Mutating a nanobody against an antibiotic biosynthesis monooxygenase

The target is an antibiotic biosynthesis monooxygenase from the Bacteroidota/Chlorobiota group, possibly a single domain of it: MGSPLVRIVRLTLRPDAVDAFREIFEKAAPVIRSSPGCISLELWADARFPNIVTTHSRWENAEALEHYRSSPFFRQTWARTKTLFAAPPFAASHVVAG

The starting nanobody, numbered sequentially along its chain, is: QVQLQESGGGLVQAGGSLRLSCAASGNTSNIFTMGWYRQAPGKERELVASIFSAGLPDYADSVKGRFTISRDNAKNTVYLQMNSLKPEDTAVYYCAALVLYTGDSSGRGAGYTEYWGQGTQVTVSS

In silico complex, binder last:
Amino acid sequence: MGSPLVRIVRLTLRPDAVDAFREIFEKAAPVIRSSPGCISLELWADARFPNIVTTHSRWENAEALEHYRSSPFFRQTWARTKTLFAAPPFAASHVVAG
Amino acid sequence: QVQLQESGGGLVQAGGSLRLSCAASGNTSNIFTMGWYRQAPGKERELVASIFSAGLPDYADSVKGRFTISRDNAKNTVYLQMNSLKPEDTAVYYCAALVLYTGDSSGRGAGYTEYWGQGTQVTVSS
Repeated sequence: MGSPLVRIVRLTLRPDAVDAFREIFEKAAPVIRSSPGCISLELWADARFPNIVTTHSRWENAEALEHYRSSPFFRQTWARTKTLFAAPPFAASHVVAG
Repeated sequence: QVQLQESGGGLVQAGGSLRLSCAASGNTSNIFTMGWYRQAPGKERELVASIFSAGLPDYADSVKGRFTISRDNAKNTVYLQMNSLKPEDTAVYYCAALVLYTGDSSGRGAGYTEYWGQGTQVTVSS
């Protein structure tokens, strides 16, 4: 309905790339949070494996997320982040069901 | 404000090399990425290579292994070393910088701005 869209992105980084990812996220996060329709953004680190990270973000609707994802900022940020992967990323959008 | 000045373009035979430079001036402290795009006649502008802060280069598939991007932070300059050039690399090459702002002290939102150079012609003859 009018429920927020929840975007989950889980990344498996090369172990030597964790600090580089943290630097990217630290610089990018304020810009992402200020994107039209972004409600919240968090970075989660796996409790056992620090090279496995998840971004959890909430968006007013799918159009807001797509507007962000089609921006030059997203393209540059994602292009850099992809160089840090050890495995293919998982990304999915959700609605709150309960 | 950021100004970008490209140099190093020209005419070269296939198989040859060129090195492009892009010097950034002005308020350069918040440059997030710098990079090179190119546009051939009748085609859309495409990313060639970009580099974050002091590392983490990214390349278009068509130039991987032949082109190398690097950055000299002391000079606020990025370089594109183009080796094994092909006629298909013929294009106007544009330097670009993506500059972040983190908002003001009142908590106003962050954002970004893109800056572009004037372009430099690279022509690769067979």

All structures and effects on binding described here come from computation, not from experiment.

The first candidate carries T33N and I51L, and its predicted affinity is far lower than that of the starting design, our initial template. In the template, Thr33 of CDR1 rests against the target's Gln76, while Ile51 of CDR2 only grazes the target's Arg80. Asparagine trades a compact, branched side chain for a more polar amide, and leucine moves the branch point outward. The pair cannot be placed reliably on the target, and either mutation could be responsible.

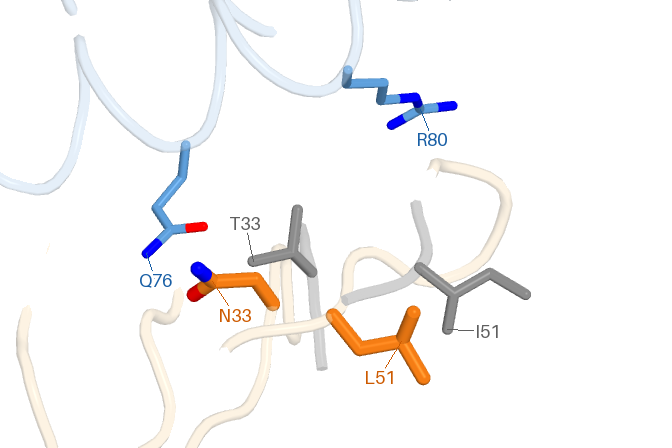
T33N and I51L near the target's Gln76 and Arg80, with old side chains in gray, new ones in orange and target residues in blue. Throughout, dashed lines are the polar contacts of just the one model drawn; the text counts only contacts that most of the models share.

With S53T alone, computed binding goes down sharply. Ser53 in CDR2 just brushes Glu23 and Lys27 of the target, yet one added methyl group leaves no dependable binding mode. Such faint contacts do not explain so large an effect.

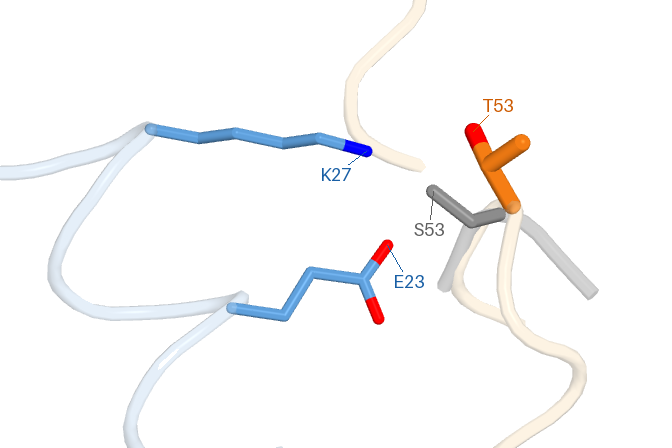
S53T beside the target's Glu23 and Lys27.

G109W, in CDR3, comes out far behind in the prediction. Gly109 lies at the edge of the interface, just within reach of the target's Ser34, and the tryptophan version finds no settled position on the target. The loop may need glycine's backbone freedom here, or it may lack room for an indole.

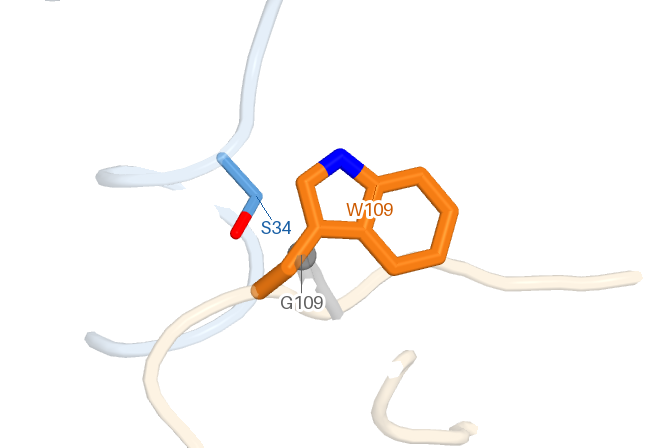
G109W next to the target's Ser34.

The next candidate combines D58N with Y112F, and predicted affinity is much lower. The binder's Asp58 sits against the target's Ala79, and Tyr112 of CDR3 lies on the target's Pro72 and Phe73. Both mutations preserve shape, removing a charge in one case and a hydroxyl in the other. Still, the modelled complex becomes uncertain, so one or both polar features may matter more than the packing suggests.

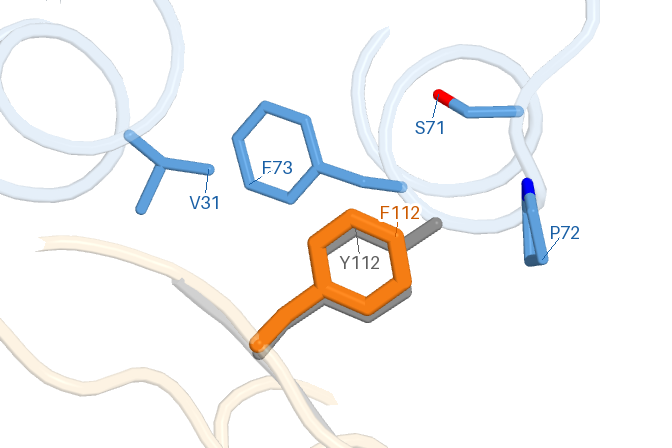
Y112F with the target's Val31, Ser71, Pro72 and Phe73.

For L56I together with A110M, computed binding drops steeply. Leu56 of CDR2 packs against the target's Arg80 and Leu84, and its backbone hydrogen-bonds to that arginine. Ala110 of CDR3 nestles against the target's Pro30 and Val31, with a backbone hydrogen bond to Ser34. Where the main chain comes this close, a different branch point or a longer side chain could push it away, though no reliable model emerges to show which.

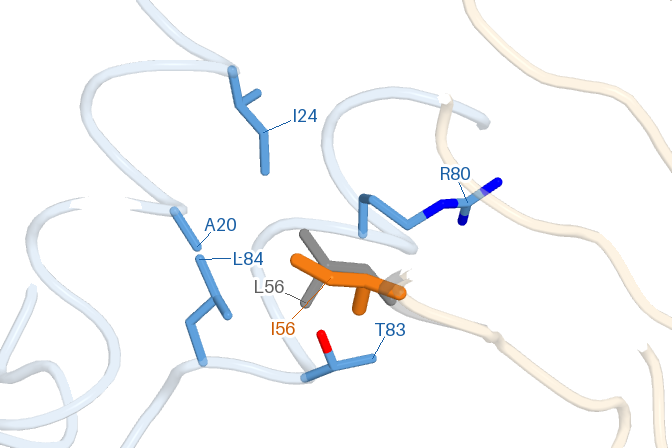
L56I among the target's Ala20, Ile24, Arg80, Thr83 and Leu84.

L98I and L100I together also finish far behind the template in the prediction. These CDR3 leucines both contact the target's Phe73, with Leu98 also reaching Gln76 and Leu100 reaching Lys27 and Val31. Isoleucine is just as hydrophobic but branches closer to the backbone. The candidate has no well-defined docking position, which suggests that shape matters at one or both sites.

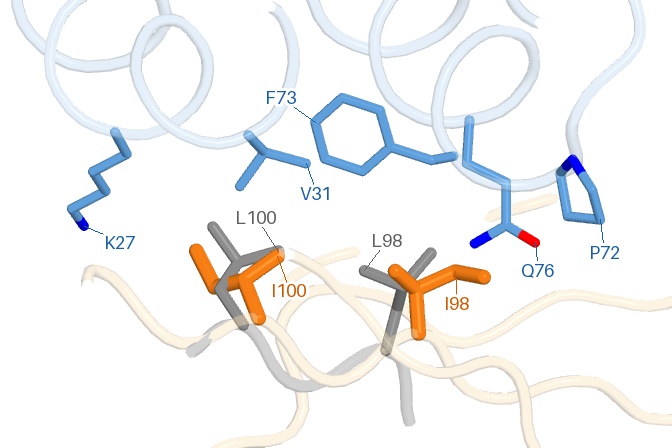
L98I and L100I facing the target's Lys27, Val31, Pro72, Phe73 and Gln76.

G103F leaves computed binding essentially unchanged. Neither glycine nor phenylalanine at this CDR3 position makes lasting contact with the target, so the ring apparently has nothing to work with. Elsewhere, the binder's Phe52 loses its contact with the target's Lys27 at no evident net cost. The mutation is not kept.

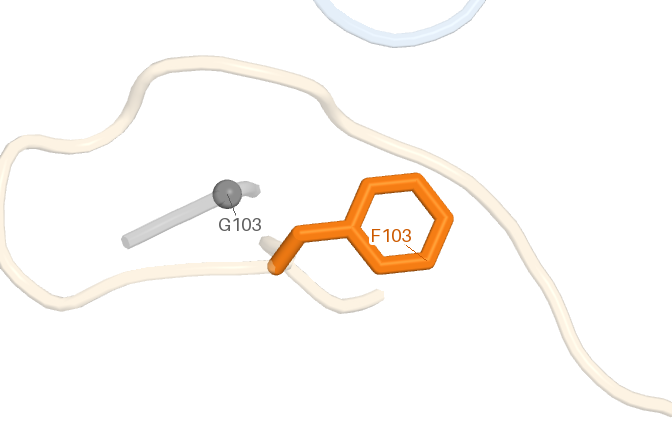
G103F, with no target residue close enough to be drawn.

Pairing L56F with L98I makes predicted affinity far lower. This alters both the CDR2 contact with the target's Arg80 and Leu84 and the CDR3 contact with its Phe73 and Gln76, and no trustworthy complex results. L98I has now appeared in two heavy losses, which makes it a suspect, but it had a partner each time.

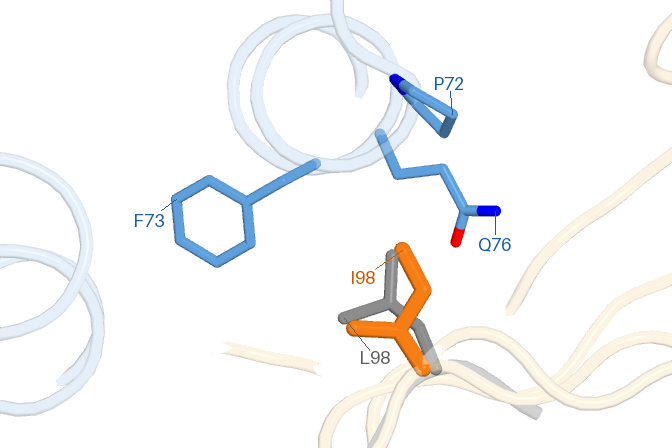
L98I near the target's Pro72, Phe73 and Gln76.

L56F combined with E114M comes out far ahead in the prediction, and this candidate becomes the template. Phe56 packs on the target's Arg80 and Thr83, giving up the leucine's backbone hydrogen bond and its contact with Leu84. An aromatic face is a good general match for the long, flat-tipped side chain of arginine. In CDR3, Met114 touches the target's Pro72 as the glutamate did, but without setting a charge beside that nonpolar ring.

The surrounding interface rearranges too. The binder's Asp58 gains a salt bridge with the target's Arg75, and framework Leu47 packs against the same arginine. The binder's Tyr37 and Ser50 lose their hydrogen bonds to the target's Gln76, with Ser50 now packing against it, and Phe32 of CDR1 leaves the target's Lys27. The gain belongs to the two mutations jointly, although it does show that Phe56 can be accommodated, which adds to the suspicion of L98I.

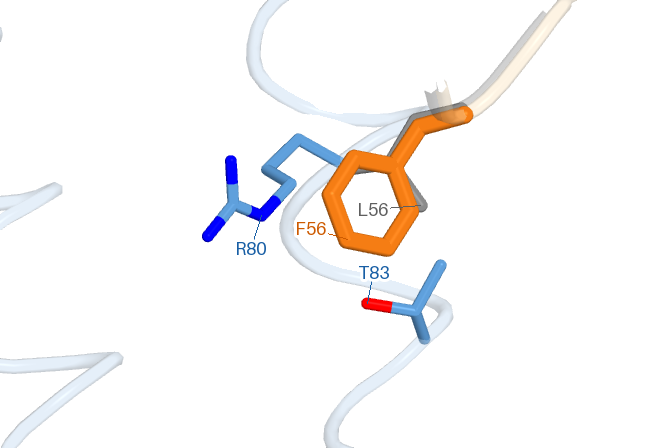
L56F with the target's Arg80 and Thr83.

On the new template, T33V with L98R sends computed binding down a long way. The binder's Thr33 now hydrogen-bonds to the target's Gln76 as well as packing on it, and Leu98 rests on the target's Pro72 and Phe73. Valine cannot make that bond, and arginine brings a charge to a nonpolar patch. Either could explain why the candidate has no convincing placement.

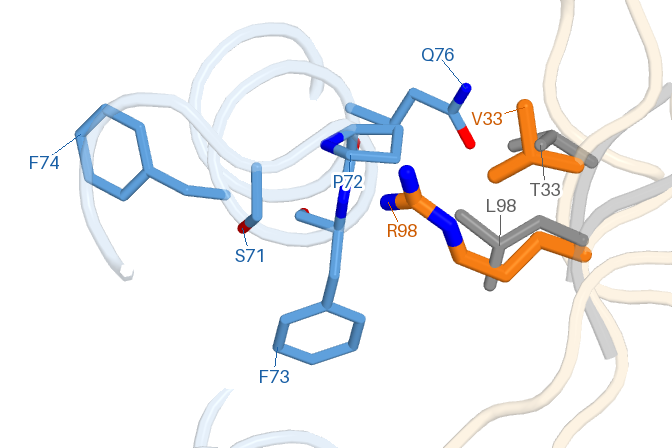
L98R and T33V with the target's Ser71, Pro72, Phe73, Phe74 and Gln76.

Predicted affinity is much lower for L98W on its own. Tryptophan keeps the site hydrophobic, but the leucine's fit against the target's Pro72 and Phe73 gives way to an unresolved complex. Taken with the isoleucine and arginine candidates, this suggests a site that suits leucine's particular size and shape.

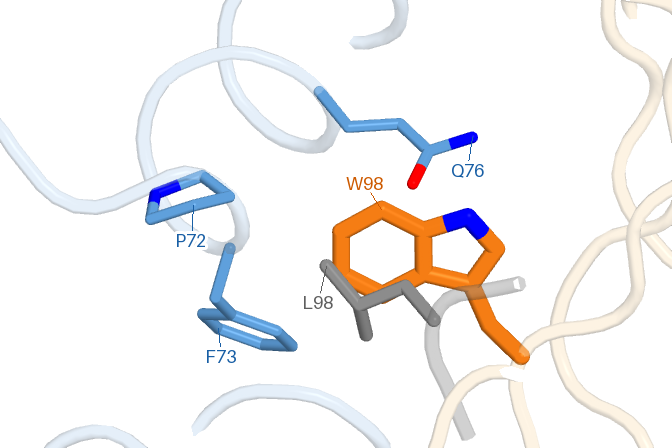
L98W by the target's Pro72, Phe73 and Gln76.

With F32Y, computed binding goes up, and the mutation joins the template. Phe32 in CDR1 was packing only on the target's Phe73. Tyrosine keeps that contact, recovers the one with Lys27 and forms a hydrogen bond to the target's Thr77. Since nothing else is mutated, the gain can be assigned to the added hydroxyl, which probably anchors the ring by finding a polar partner beside the hydrophobic patch.

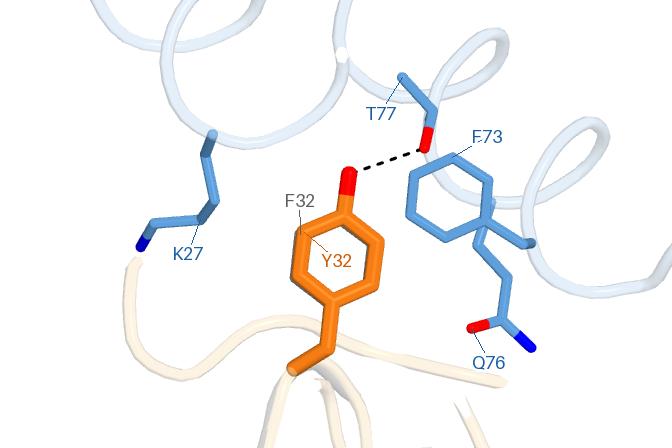
F32Y with the target's Lys27, Phe73, Gln76 and Thr77.

The candidate bearing Y32K and F56Y falls far behind in the prediction, with no clear binding mode. Lysine removes the ring that lies on the target's Phe73 and puts a positive charge near its Lys27. Tyrosine at binder position 56 adds a hydroxyl to the ring that meets the target's Arg80 and Thr83. The lysine is chemically the more drastic change, but the two effects cannot be separated.

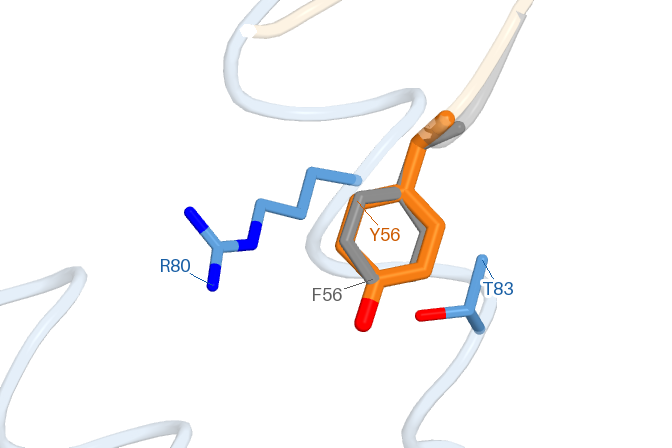
F56Y beside the target's Arg80 and Thr83.

Y32I plus G111W likewise gives a far lower predicted affinity. Isoleucine offers neither the ring nor the hydroxyl with which the binder's Tyr32 engages the target's Lys27, Phe73 and Thr77. Gly111 of CDR3 skims the target's Val31 and Ser34, where tryptophan may be too bulky. The model is too uncertain to show either effect directly.

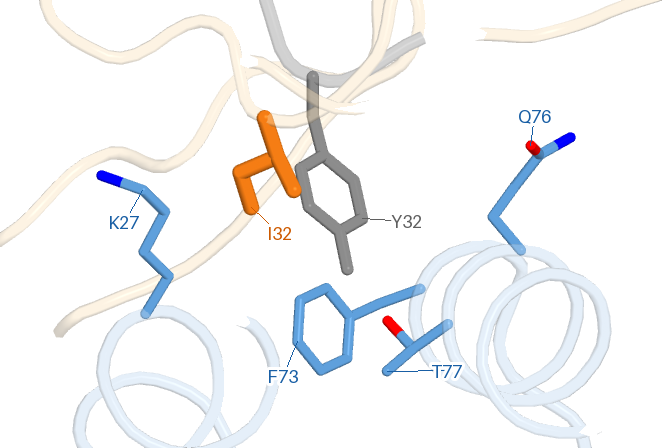
Y32I near the target's Lys27, Phe73, Gln76 and Thr77.

When Y32F is combined with S53V, computed binding goes down. Back as phenylalanine, binder residue 32 holds on to the target's Phe73 but loses Lys27 and the hydrogen bond to Thr77, mirroring the earlier gain. Neither serine nor valine at binder position 53 has a stable target contact in this setting, and Phe56 slips off the target's Thr83. Losing the hydroxyl of Tyr32 could account for the result, though the valine may contribute.

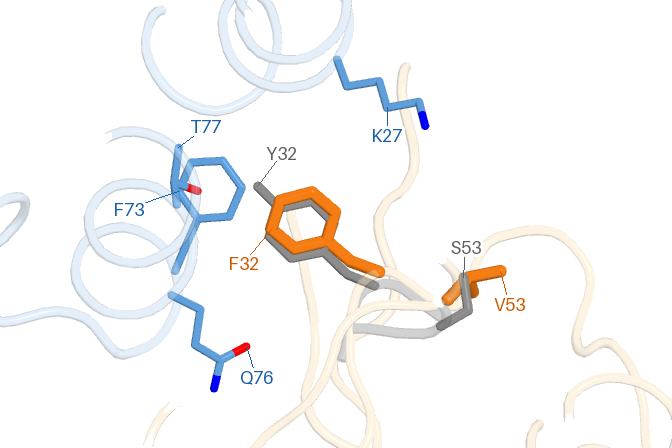
Y32F and S53V, shown with the target's Lys27, Phe73, Gln76 and Thr77.

F52W comes out behind in the prediction. Phe52 of CDR2 packs on the target's Gln76 and Arg80. Tryptophan keeps the arginine contact but exchanges the packing on Gln76 for a hydrogen bond to that residue's backbone. The binder's Met114 also picks up a contact with the target's Pro72, which it lacks in the current template. These additions apparently do not make up for the fit of the smaller ring.

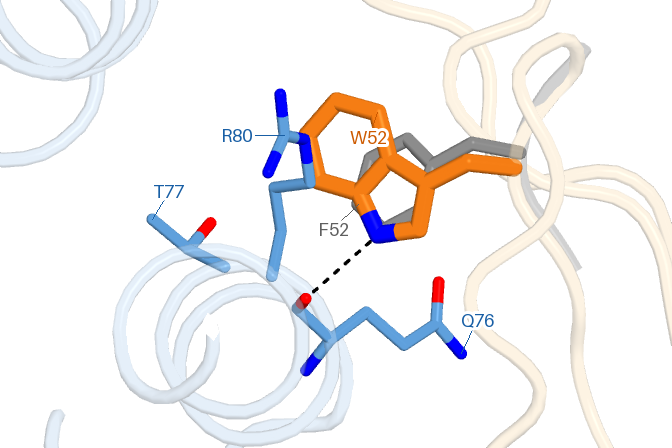
F52W with the target's Gln76, Thr77 and Arg80.

Predicted affinity is lower with G111P. Proline packs against the target's Val31 and Ser34, which the glycine merely skimmed, but its neighbours in CDR3 pay for it. Ala110 loses the target's Pro30 and its backbone hydrogen bond to Ser34, and Tyr112 loses the target's Pro72. Proline's constrained backbone probably reshapes the loop.

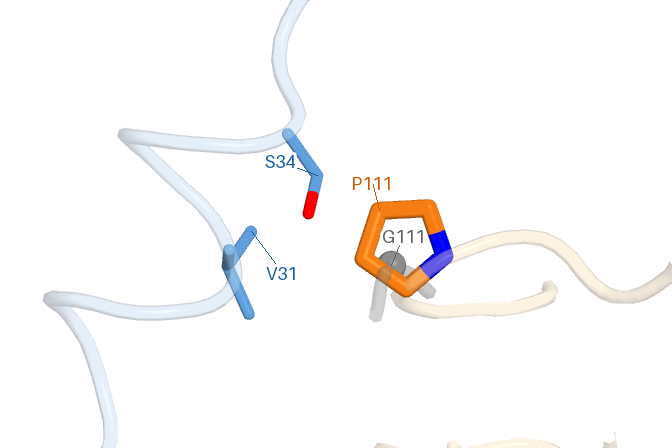
G111P against the target's Val31 and Ser34.

F56V with Y112Q lowers computed binding greatly. Valine at binder position 56 hardly reaches the target's Ala79, Arg80 and Thr83, where the phenylalanine packed well. Gln112 keeps the target's Phe73 and picks up Val31 but loses Pro72, as does the binder's Leu98. New contacts from the binder's Leu100 to the target's Val31, and from Met114 to Pro72, do not compensate. Removing both aromatic rings plausibly explains the drop, though their shares are unknown.

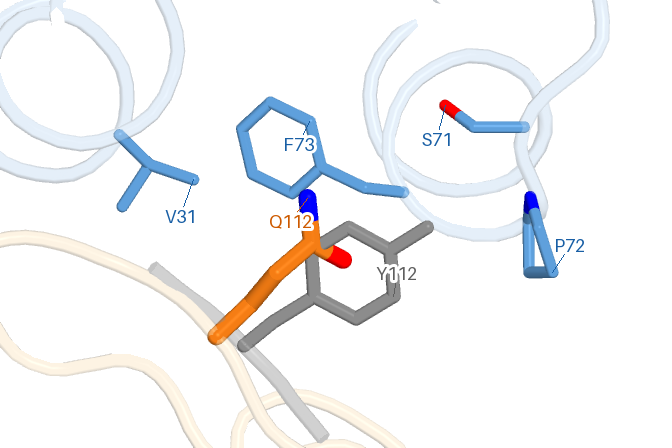
Y112Q among the target's Val31, Ser71, Pro72 and Phe73.

The best design overall carries F32Y, L56F and E114M, has a confidently modelled interface and is far ahead of the start in predicted affinity: QVQLQESGGGLVQAGGSLRLSCAASGNTSNIYTMGWYRQAPGKERELVASIFSAGFPDYADSVKGRFTISRDNAKNTVYLQMNSLKPEDTAVYYCAALVLYTGDSSGRGAGYTMYWGQGTQVTVSS

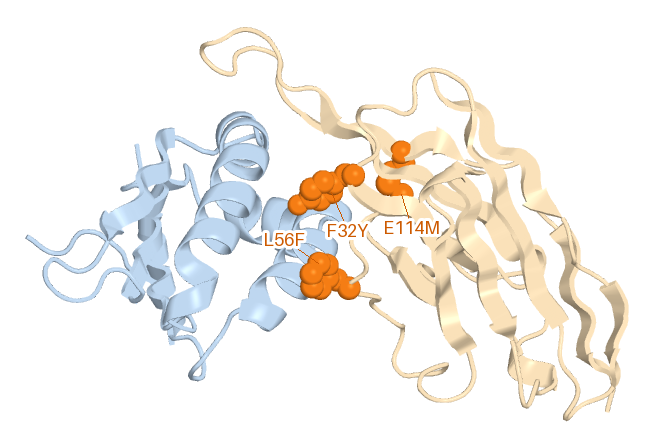
The final complex, with the target in pale blue, the binder in pale orange and the side chains that differ from the start as orange spheres.

Against this largely helical surface, the predictions favor a hydrophobic cluster around the target's Pro72 and Phe73, supplied by the binder's Leu98, Leu100, Tyr112 and Tyr32. Position 32 does best with a ring whose hydroxyl can reach the target's Thr77. The target's Arg80 is best served by phenylalanines at binder positions 52 and 56, the latter having arrived together with an uncharged methionine at 114. Polar contacts complete the modelled interface: the binder's Thr33 hydrogen-bonds to the target's Gln76, while an acidic Asp58, the backbone of Tyr59 and the nonpolar Leu47 engage the target's Arg75.

The predictions also favor keeping binder residues 109 to 111 small, with both glycines intact, so that Ala110 can bond through its backbone to the target's Ser34. They argue against tryptophan at 52, 98 or 109, proline at 111, threonine at 53 and stripping aromatic rings from the interface. Extra bulk that never reaches the target brings no computed benefit, and a new contact seems worthwhile only when it does not cost better ones nearby.